# A minibinder for a Dacrymycetaceae membrane protein

A lone tyrosine stands out among the many aliphatic side chains of this binding site. It belongs to a Dacrymycetaceae protein from the family of membrane-associated proteins in eicosanoid and glutathione metabolism. Every structure and binding effect described here is a computational prediction, and none is measured in an experiment.

Target sequence: MASLDLFWQTLDTPGVALYALPIAHFLGFVPHVQKLMILRSAKDVPTLVMAEAARLEAAHANASENFPLLLGAVGAGLYAGLDTRVVNGFAVAYLVCRVVFNIAYANQTTHAVAGIRTVAYWTGTVWAMYIMVLAGNTLARKAAL

Starting minibinder, 69 residues: PPPLPPDELFVFFVRLLIKLIVVQFLFFFIKRAKEKKKEKKKEGDDDDADEDEKIIKILKRLIIIVLQS

The predicted pose of the binder on its target:
């Protein structure tokens, strides 16, 4: 099976992290579409349907608010010349975190699901911040040479 | 390993986008089916609830297939 070879080849390919930017944008829009679908299909709009619609729109809003961290981390990492696997691996992992976040937020019915949402959010967010710090450290190191 | 050529990179971009969107919608549809099954069981409509369970099983299998692609 060539799946592992393709996976590593993808992570070694410059530019993959930049594709994560438009992908993240569209992934954030999915909860908005889902909100419109449940509102269109409801015969009336009871309080429970409105609560679900509000969670879907909150997921959409959260994706928009978080997007600058992805943009900043990818941009800073590429500008500083960080290892291609590091930047691409982050970007792919960030997309996974956003998908998990969207699913967990939309289906939030228990404390366990809310916990998954929170972990997914902070994993992607903290990782983005780490990439930016690593990029800053790399630029400072290059300047001292 | 050598980098992906530009046309293969574009295919990777499209495949990843579609895969992630489909997974999000599959979980959405599973939630909708689970809610319908729960309502039908409350109403004593067990035969109709069994049909919803079949749909849930199909959707769960589709998630696995998409993730393995």
């Amino acid at each position: 099976m060539a799946s592992l070879d393709l996976f590593w080849q993808t992570l070694d390919t410059p530019g993959v992290a930049l594709y994560a930017l438009p992908i993240a944008h569209f992934l954030g829009f999915v909860p908005h579409v889902q909100k419109l679908m449940i509102l269109r299909s409801a015969k009336d709009v009871p309080t429970l349907v409105m609560a679900e619609a509000a969670r879907l729109e909150a997921a959409h809003a959260n994706a928009s608010e978080n997007f600058p961290l992805l943009l900043g981390a990818v941009g800073a990492g590429l500008y500083a010349g960080l290892d291609t696997r590091v930047v691409n691996g982050f970007a792919v992992a960030y997309l996974v975190c956003r998908v998990v976040f969207n699913i967990a937020y939309a289906n939030q019915t228990t404390h366990a699901v809310a916990g998954i949402r929170t972990v997914a959010y902070w994993t992607g967010t903290v990782w983005a911040m780490y990439i930016m710090v690593l990029a800053g450290n790399t630029l400072a190191r290059k300047a001292a040479l | 390993p050598p980098p992906l050529p530009p046309d293969e990179l574009f295919v990777f971009f499209v495949r990843l986008l579609i895969k992630l969107i489909v997974v999000q919608f599959l979980f959405f549809f599973i939630k909708r089916a689970k809610e319908k099954k729960k309502e039908k069981k409350k109403e004593g409509d067990d035969d109709d609830a069994d049909e919803d369970e079949k749909i849930i099983k199909i959707l769960k299998r589709l998630i696995i297939i998409v993730l393995q692609s």

That tyrosine, Y19, lies on a largely hydrophobic stretch of target helix that continues through I23, L27, V30 and M37. The binder lays its first helix along this stretch. Its N-terminal loop meets the target's Q9, T10 and T13, while the far end of the helix approaches the target's charged E52 and R55. Each variant is made from the baseline, the best design up to that point, and is compared with it. All mutations are in the binder.

## Q to N at position 68

Q68 sits in the binder's second helix and has no lasting contact with the target. Shortening it to N is predicted to be neutral, so the baseline stays. N68 is just as uninvolved, and a small change between amides outside the interface presumably has little to disturb.

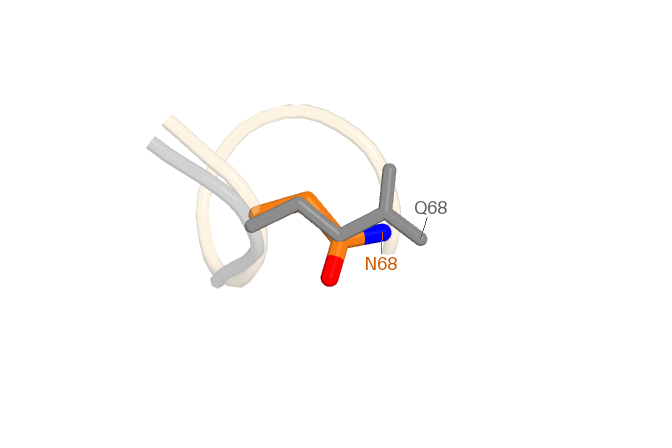
Q to N at position 68, with no target residue near enough to draw; close-ups show the old side chain in gray, the new one in orange and target residues in blue. Dashes in these pictures mark polar contacts in a single prediction; the text counts only contacts that most of the models share.

## F to Y at position 12 and V to A at position 23

Both residues belong to the first helix, where F12 rests against the target's T10 and V23 only grazes its V99 and I103. This variant is expected to be a weaker binder and is set aside.

Y12 reaches the target's L6 as well as T10, while A23 loses touch with the target. Elsewhere, the binder's L4 gains the target's L6, and its L16 parts from the target's I23. The added hydroxyl may be hard to accommodate, or the smaller alanine may leave a gap, but the two effects cannot be separated.

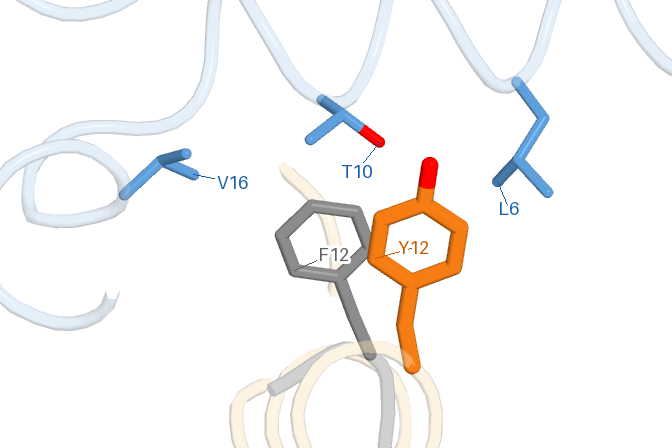
F to Y at position 12, with target residues L6, T10 and V16.

## L to S at position 4

In the N-terminal loop, L4 lies against the target's Q9, T10 and T13 and makes a backbone hydrogen bond to T13. With serine here the modelled interaction gets weaker, and leucine stays.

S4 hydrogen bonds to Q9 and T13 and still leans on Q9, but no longer covers T10 or T13. The binder's L9 also shifts from the target's T13 to V16. Polar bonds at a surface compete with the surroundings, and these apparently do not repay the lost nonpolar coverage.

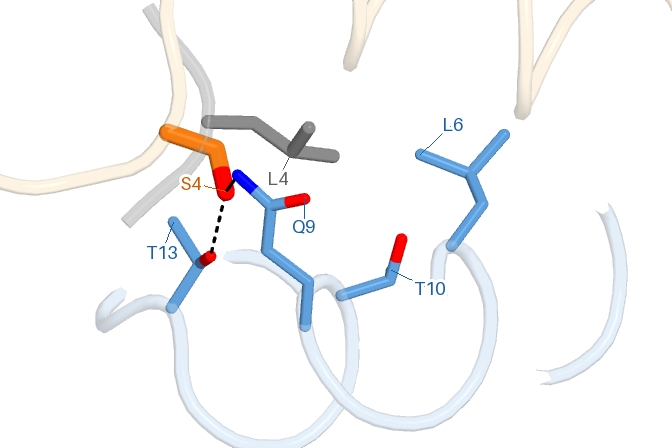
L to S at position 4, with target residues L6, Q9, T10 and T13.

## F to Y at position 25

F25, midway along the first helix, spreads over the target's V30, V33, Q34 and M37. Adding a hydroxyl brings no predicted gain or loss, and the mutation is not kept. Y25 gives up V33 but holds the others, which suggests that the ring does the work and that its tip has room for a polar group.

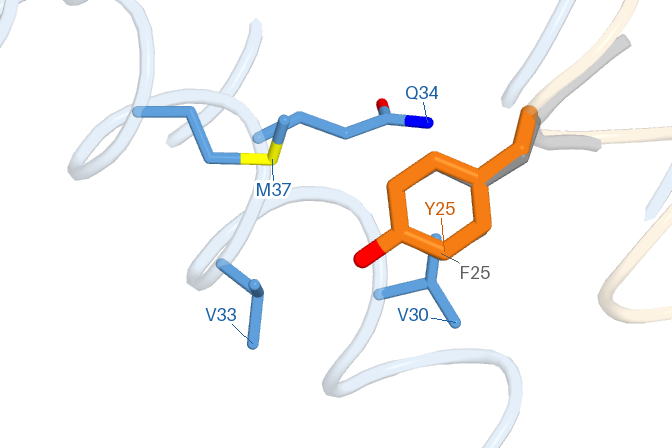
F to Y at position 25, with target residues V30, V33, Q34 and M37.

## L to I at position 20

L20 of the first helix bridges the target's L27 and V99. Swapping it for its isomer is predicted to be deleterious, so the baseline is unchanged.

I20 touches the same residues, and the binder's L4 picks up the target's L6, but the backbone hydrogen bond between the binder's Q24 and the target's Q34 disappears. Isoleucine branches closer to the backbone than leucine, which may alter how the helix seats. Hydrophobicity alone seems not to be enough here.

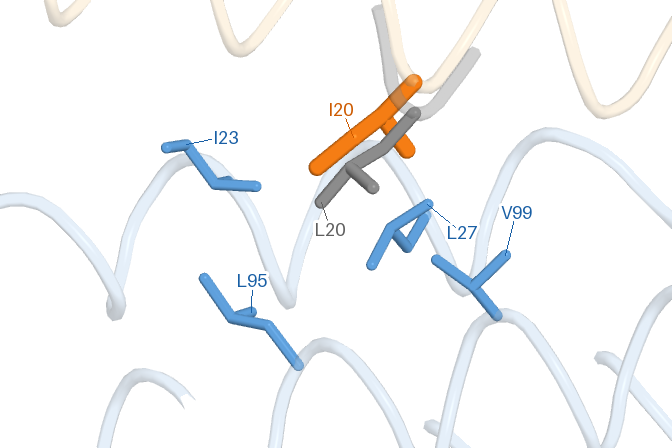
L to I at position 20, with target residues I23, L27, L95 and V99.

## F to P at position 28

The ring of F28 projects from the first helix onto the target's Q34, M37 and I38. Proline causes a large predicted loss and is rejected. The variant cannot be placed reliably on the target, so its contacts are unknown. Proline removes the ring and cannot donate a helical backbone hydrogen bond, so it probably harms both the contact surface and the helix that presents it.

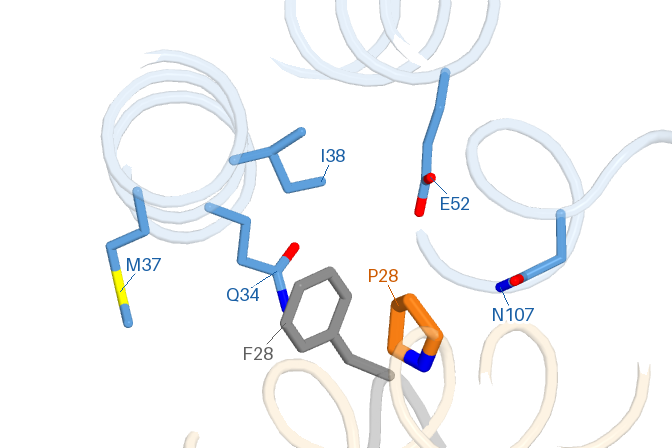
F to P at position 28, with target residues Q34, M37, I38, E52 and N107.

## L to P at position 4 and E to I at position 35

L4 holds the loop against the target's Q9, T10 and T13, while E35, far along the first helix, sits near the like charge of the target's E52. Together the mutations are predicted to be neutral, and neither is carried forward.

P4 touches L6 and Q9 but lacks the bond to T13, and I35 just brushes E52. The binder's L9 trades the target's T13 for V16, its F13 trades P22 for T10 and V16, and its L16 leaves I23. Relief of charge repulsion could be offsetting a poorer loop fit, although both mutations might simply be harmless.

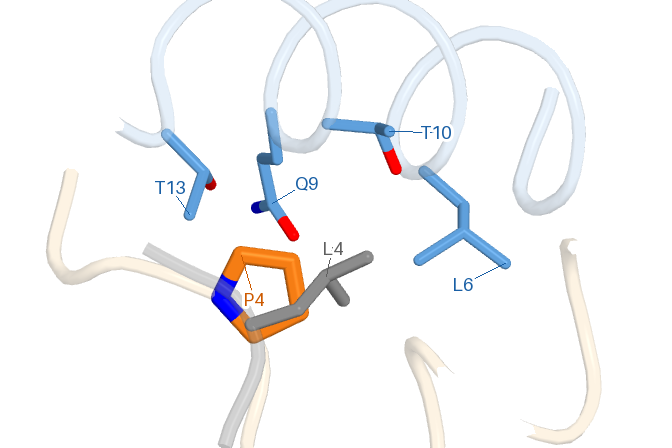
L to P at position 4, with target residues L6, Q9, T10 and T13.

## F to I at position 13

F13, early in the first helix, covers the target's Y19, P22 and I23. With isoleucine the modelled interaction is essentially unchanged, and the baseline stands.

I13 keeps only Y19. The binder's L16 also leaves the target's I23, while its L4 and F12 both gain the target's L6. An aromatic ring appears dispensable at this position, perhaps because neighbouring residues adjust to a smaller hydrophobic group.

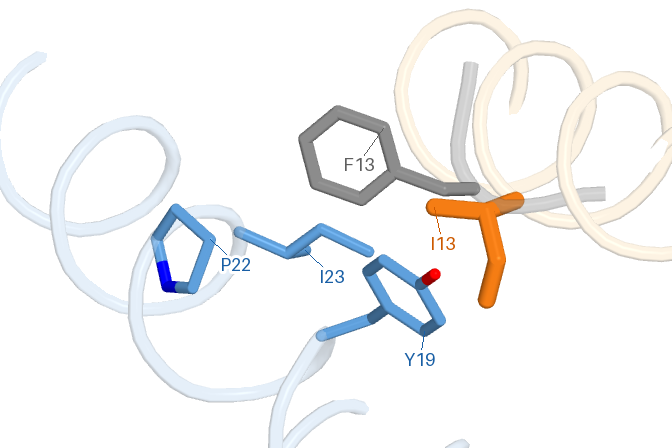
F to I at position 13, with target residues Y19, P22 and I23.

## L to Q at position 20

This mutation puts an amide where L20 meets the target's L27 and V99. The result is a predicted loss, and leucine is retained. No dependable bound arrangement emerges, but those target side chains offer an amide no hydrogen bonding partner. Taken with the isoleucine variant, this suggests that the spot needs both nonpolar character and a particular shape.

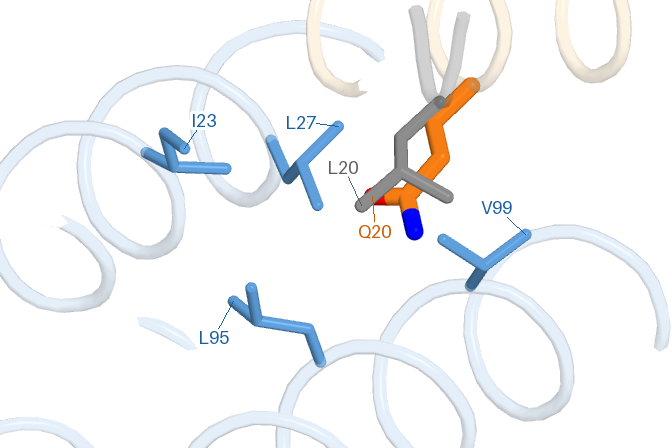
L to Q at position 20, with target residues I23, L27, L95 and V99.

## P to S at position 1 and K to Y at position 31

P1, at the tip of the loop, touches the target's Q9. K31, in the first helix, forms a salt bridge with the target's E52, hydrogen bonds to the backbone of A106 and rests on N107, but it also lies close to the positive R55. The pair is predicted to be beneficial, and this variant becomes the baseline.

S1 keeps Q9 and adds the target's D12, including a backbone hydrogen bond. Y31 lies against E52, N107 and Q108 and hydrogen bonds to R55, and the binder's E35 no longer sits close to E52. A neutral, polar ring plausibly suits a patch of mixed charge better than lysine does. The loop also gains a bond, however, so neither mutation can take the credit alone.

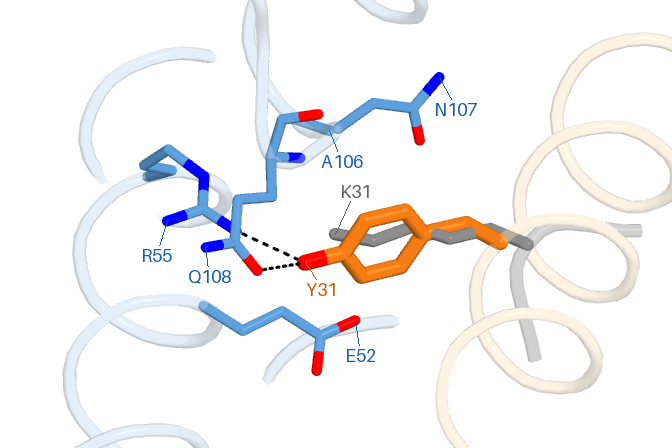
K to Y at position 31, with target residues E52, R55, A106, N107 and Q108.

## Y to P at position 31 and R to Y at position 32

Y31 contacts the target's E52, R55, N107 and Q108, and its neighbour R32 leans on I38 and forms a salt bridge with E52. This variant is expected to be a much weaker binder and is discarded. Its position on the target is too uncertain to give contacts. Proline within the helix is a likely culprit, but removing the tyrosine at 31 and the positive charge at 32 could matter too.

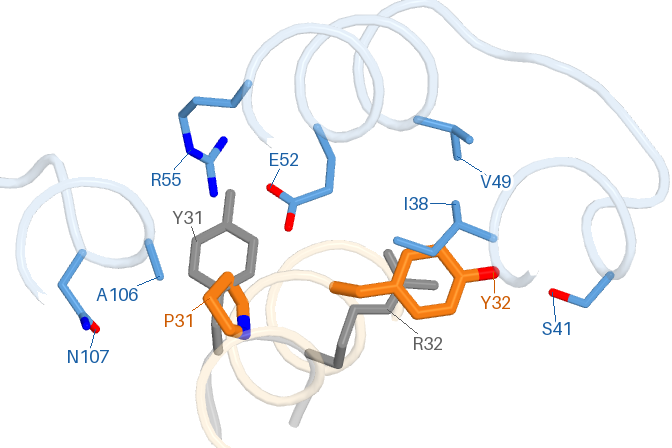
Y to P at position 31 and R to Y at position 32, with target residues I38, S41, V49, E52, R55, A106 and N107.

## F to V at position 12

F12 brings a large ring to the target's T10. When it shrinks to valine the modelled interaction gets stronger, and V12 joins S1 and Y31 in the baseline.

V12 makes only light contact with the target's L6 and T10, so added contact does not explain the result. One possibility is that a ring crowds this corner. That would fit the predicted loss with tyrosine, although that variant carried a second mutation.

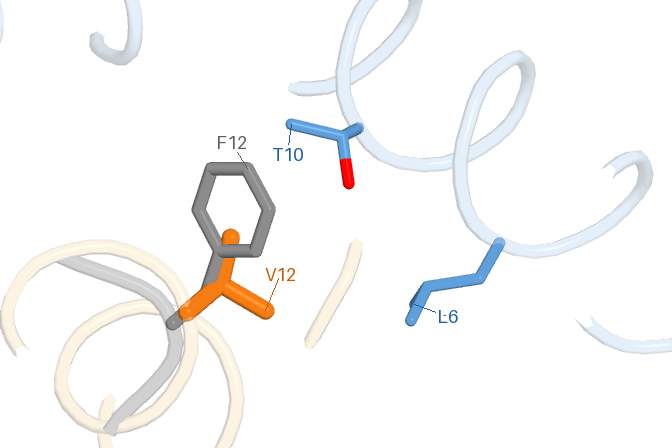
F to V at position 12, with target residues L6 and T10.

## L to N at position 4 and F to R at position 29

In this baseline L4 touches the target's L6, Q9 and T10 and keeps its backbone bond to T13, while F29 of the first helix lies on M37. Replacing both is predicted to be strongly deleterious, and the baseline holds. The model finds no trustworthy placement. Each mutation turns a hydrophobic contact polar, and the serine variant makes position 4 a suspect, but the share due to R29 is unknown.

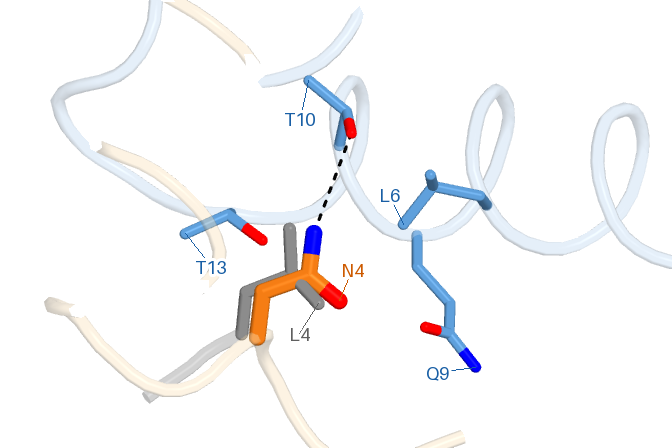
L to N at position 4, with target residues L6, Q9, T10 and T13.

## Q to N at position 68, on the updated baseline

Q68 still makes no sustained contact from its place in the second helix. Asparagine again leaves predicted binding where it was and is not adopted. N68 also stays clear of the target, as befits a position outside the interface.

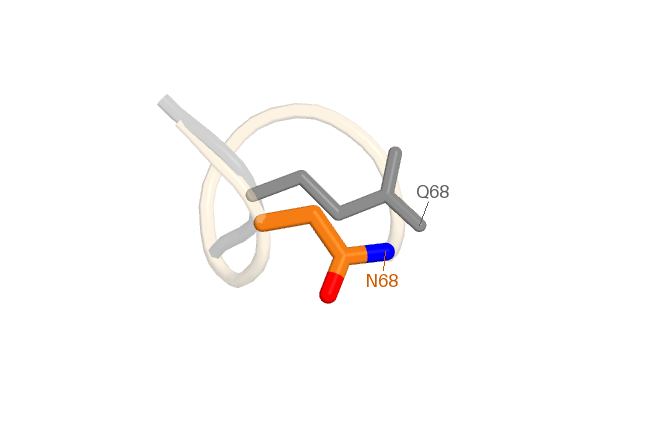
Q to N at position 68, with no target residue close enough to appear.

## F to M at position 13

F13 still faces the target's Y19, P22 and I23. With methionine, the design is expected to be a stronger binder, and M13 enters the baseline.

M13 keeps Y19 and I23 and exchanges P22 for V16, while the binder's L16 loses the target's I23. A flexible, unbranched side chain may follow this helical surface better than a rigid ring. Isoleucine, tried on an earlier baseline, is also nonpolar but reaches only Y19, so length and flexibility probably make the difference.

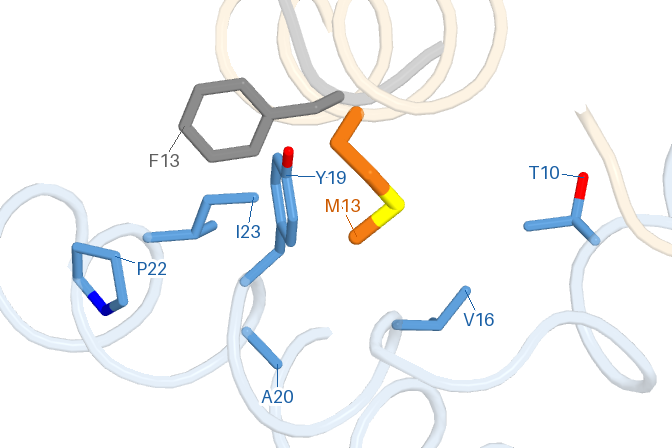
F to M at position 13, with target residues T10, V16, Y19, A20, P22 and I23.

## V to T at position 66

V66, in the second helix, does not engage the target consistently. Threonine is predicted to be neutral and is not kept. T66 has a similar shape and likewise stays out of the interface. The binder's Y31 loses its contact with the target's E52, apparently at little cost.

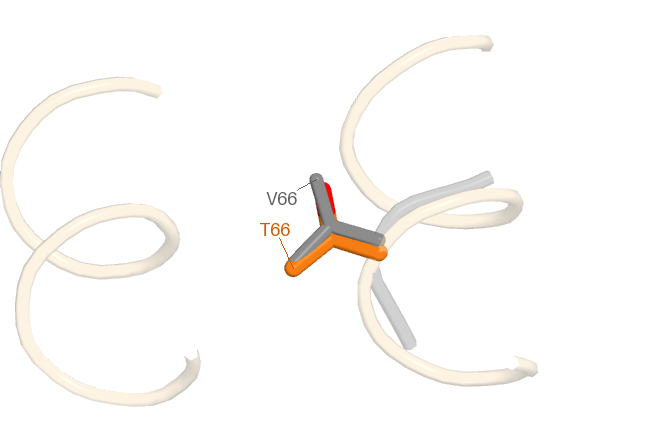
V to T at position 66, with no target residue within drawing range.

## L to A at position 4

Alanine trims the leucine that lies against the target's L6, Q9 and T10 and bonds through the backbone to T13. A predicted loss follows, so L4 remains. A4 preserves the hydrogen bond and the contact with Q9 but cannot reach L6 or T10. As with serine, this points to the value of leucine's nonpolar bulk.

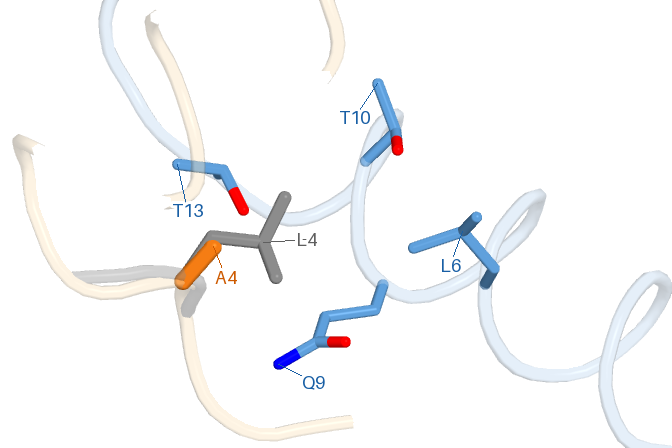
L to A at position 4, with target residues L6, Q9, T10 and T13.

## F to A at position 10 and I to T at position 30

Both positions are in the first helix, where F10 rests on the target's Y19 and I30 has no persistent partner on the target. The modelled interaction gets weaker, and neither mutation is retained.

A10 scarcely reaches Y19, and T30 remains out of contact. The binder's Y31 loses the target's E52 and its bond to R55. In return, the binder's L20 gains L95, its F25 gains V33, and its Q24 bonds to the backbone of the target's L27. Uncovering Y19 may be the cost, but threonine, which favors helices less, could also unsettle the adjacent Y31.

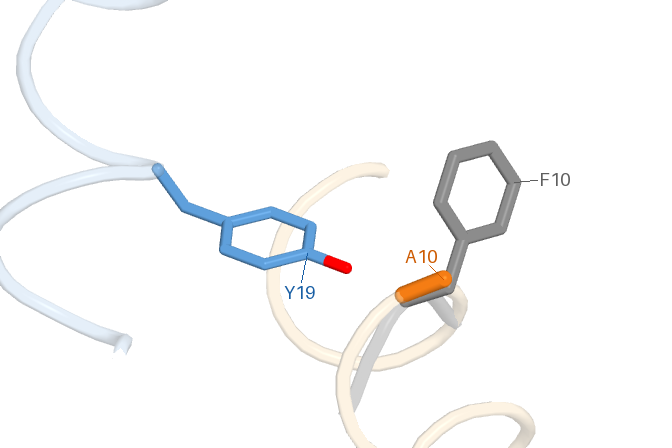
F to A at position 10, with target residue Y19.

## R to K at position 32

R32, in the first helix, touches the target's I38 and pairs with its E52. Lysine makes no appreciable difference to predicted binding, so arginine stays. K32 preserves the salt bridge without touching I38, which suggests that the charge matters more than that contact.

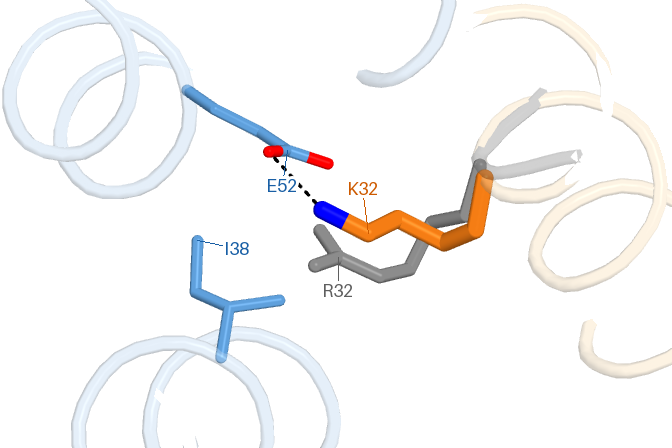
R to K at position 32, with target residues I38 and E52.

## The resulting design

The best design carries P to S at position 1, F to V at position 12, F to M at position 13 and K to Y at position 31. It is expected to be a much stronger binder than the starting design, and its interface is predicted with confidence.

Final sequence: SPPLPPDELFVVMVRLLIKLIVVQFLFFFIYRAKEKKKEKKKEGDDDDADEDEKIIKILKRLIIIVLQS

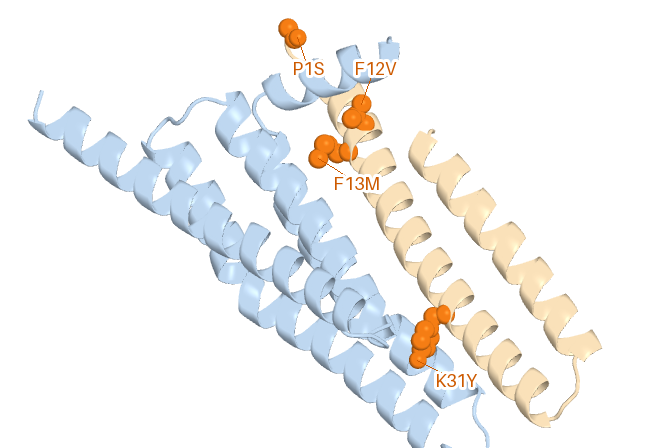
The whole final complex, with the target in pale blue, the binder in pale orange and the side chains that differ from the start as orange spheres.

## What this target wants

The predictions favor an unbroken helix with well-fitted hydrophobic side chains. The binder's L20 suits the target's L27 and V99, and a flexible M13 suits V16, Y19 and I23. A small valine is preferred to phenylalanine at position 12, and the loop does well with L4 against the target's L6, Q9 and T10. Position 25 accepts either F or Y. The binder's F10, F28 and F29 cover the target's Y19, I38 and M37 respectively and are sensible to keep, though their side-chain contributions are not isolated.

Polar contacts complete the interface. The binder's Q24, which no variant changes, hydrogen bonds to the target's Q34 and N102. Position 32 takes either R or K opposite E52. Y31 beside the target's R55 and S1 beside its D12 are favored as a pair.

The predictions argue against proline in the contacting helix, isoleucine or glutamine at position 20, and serine or alanine at position 4. Conservative mutations at positions 66 and 68, away from the interface, offer no predicted gain.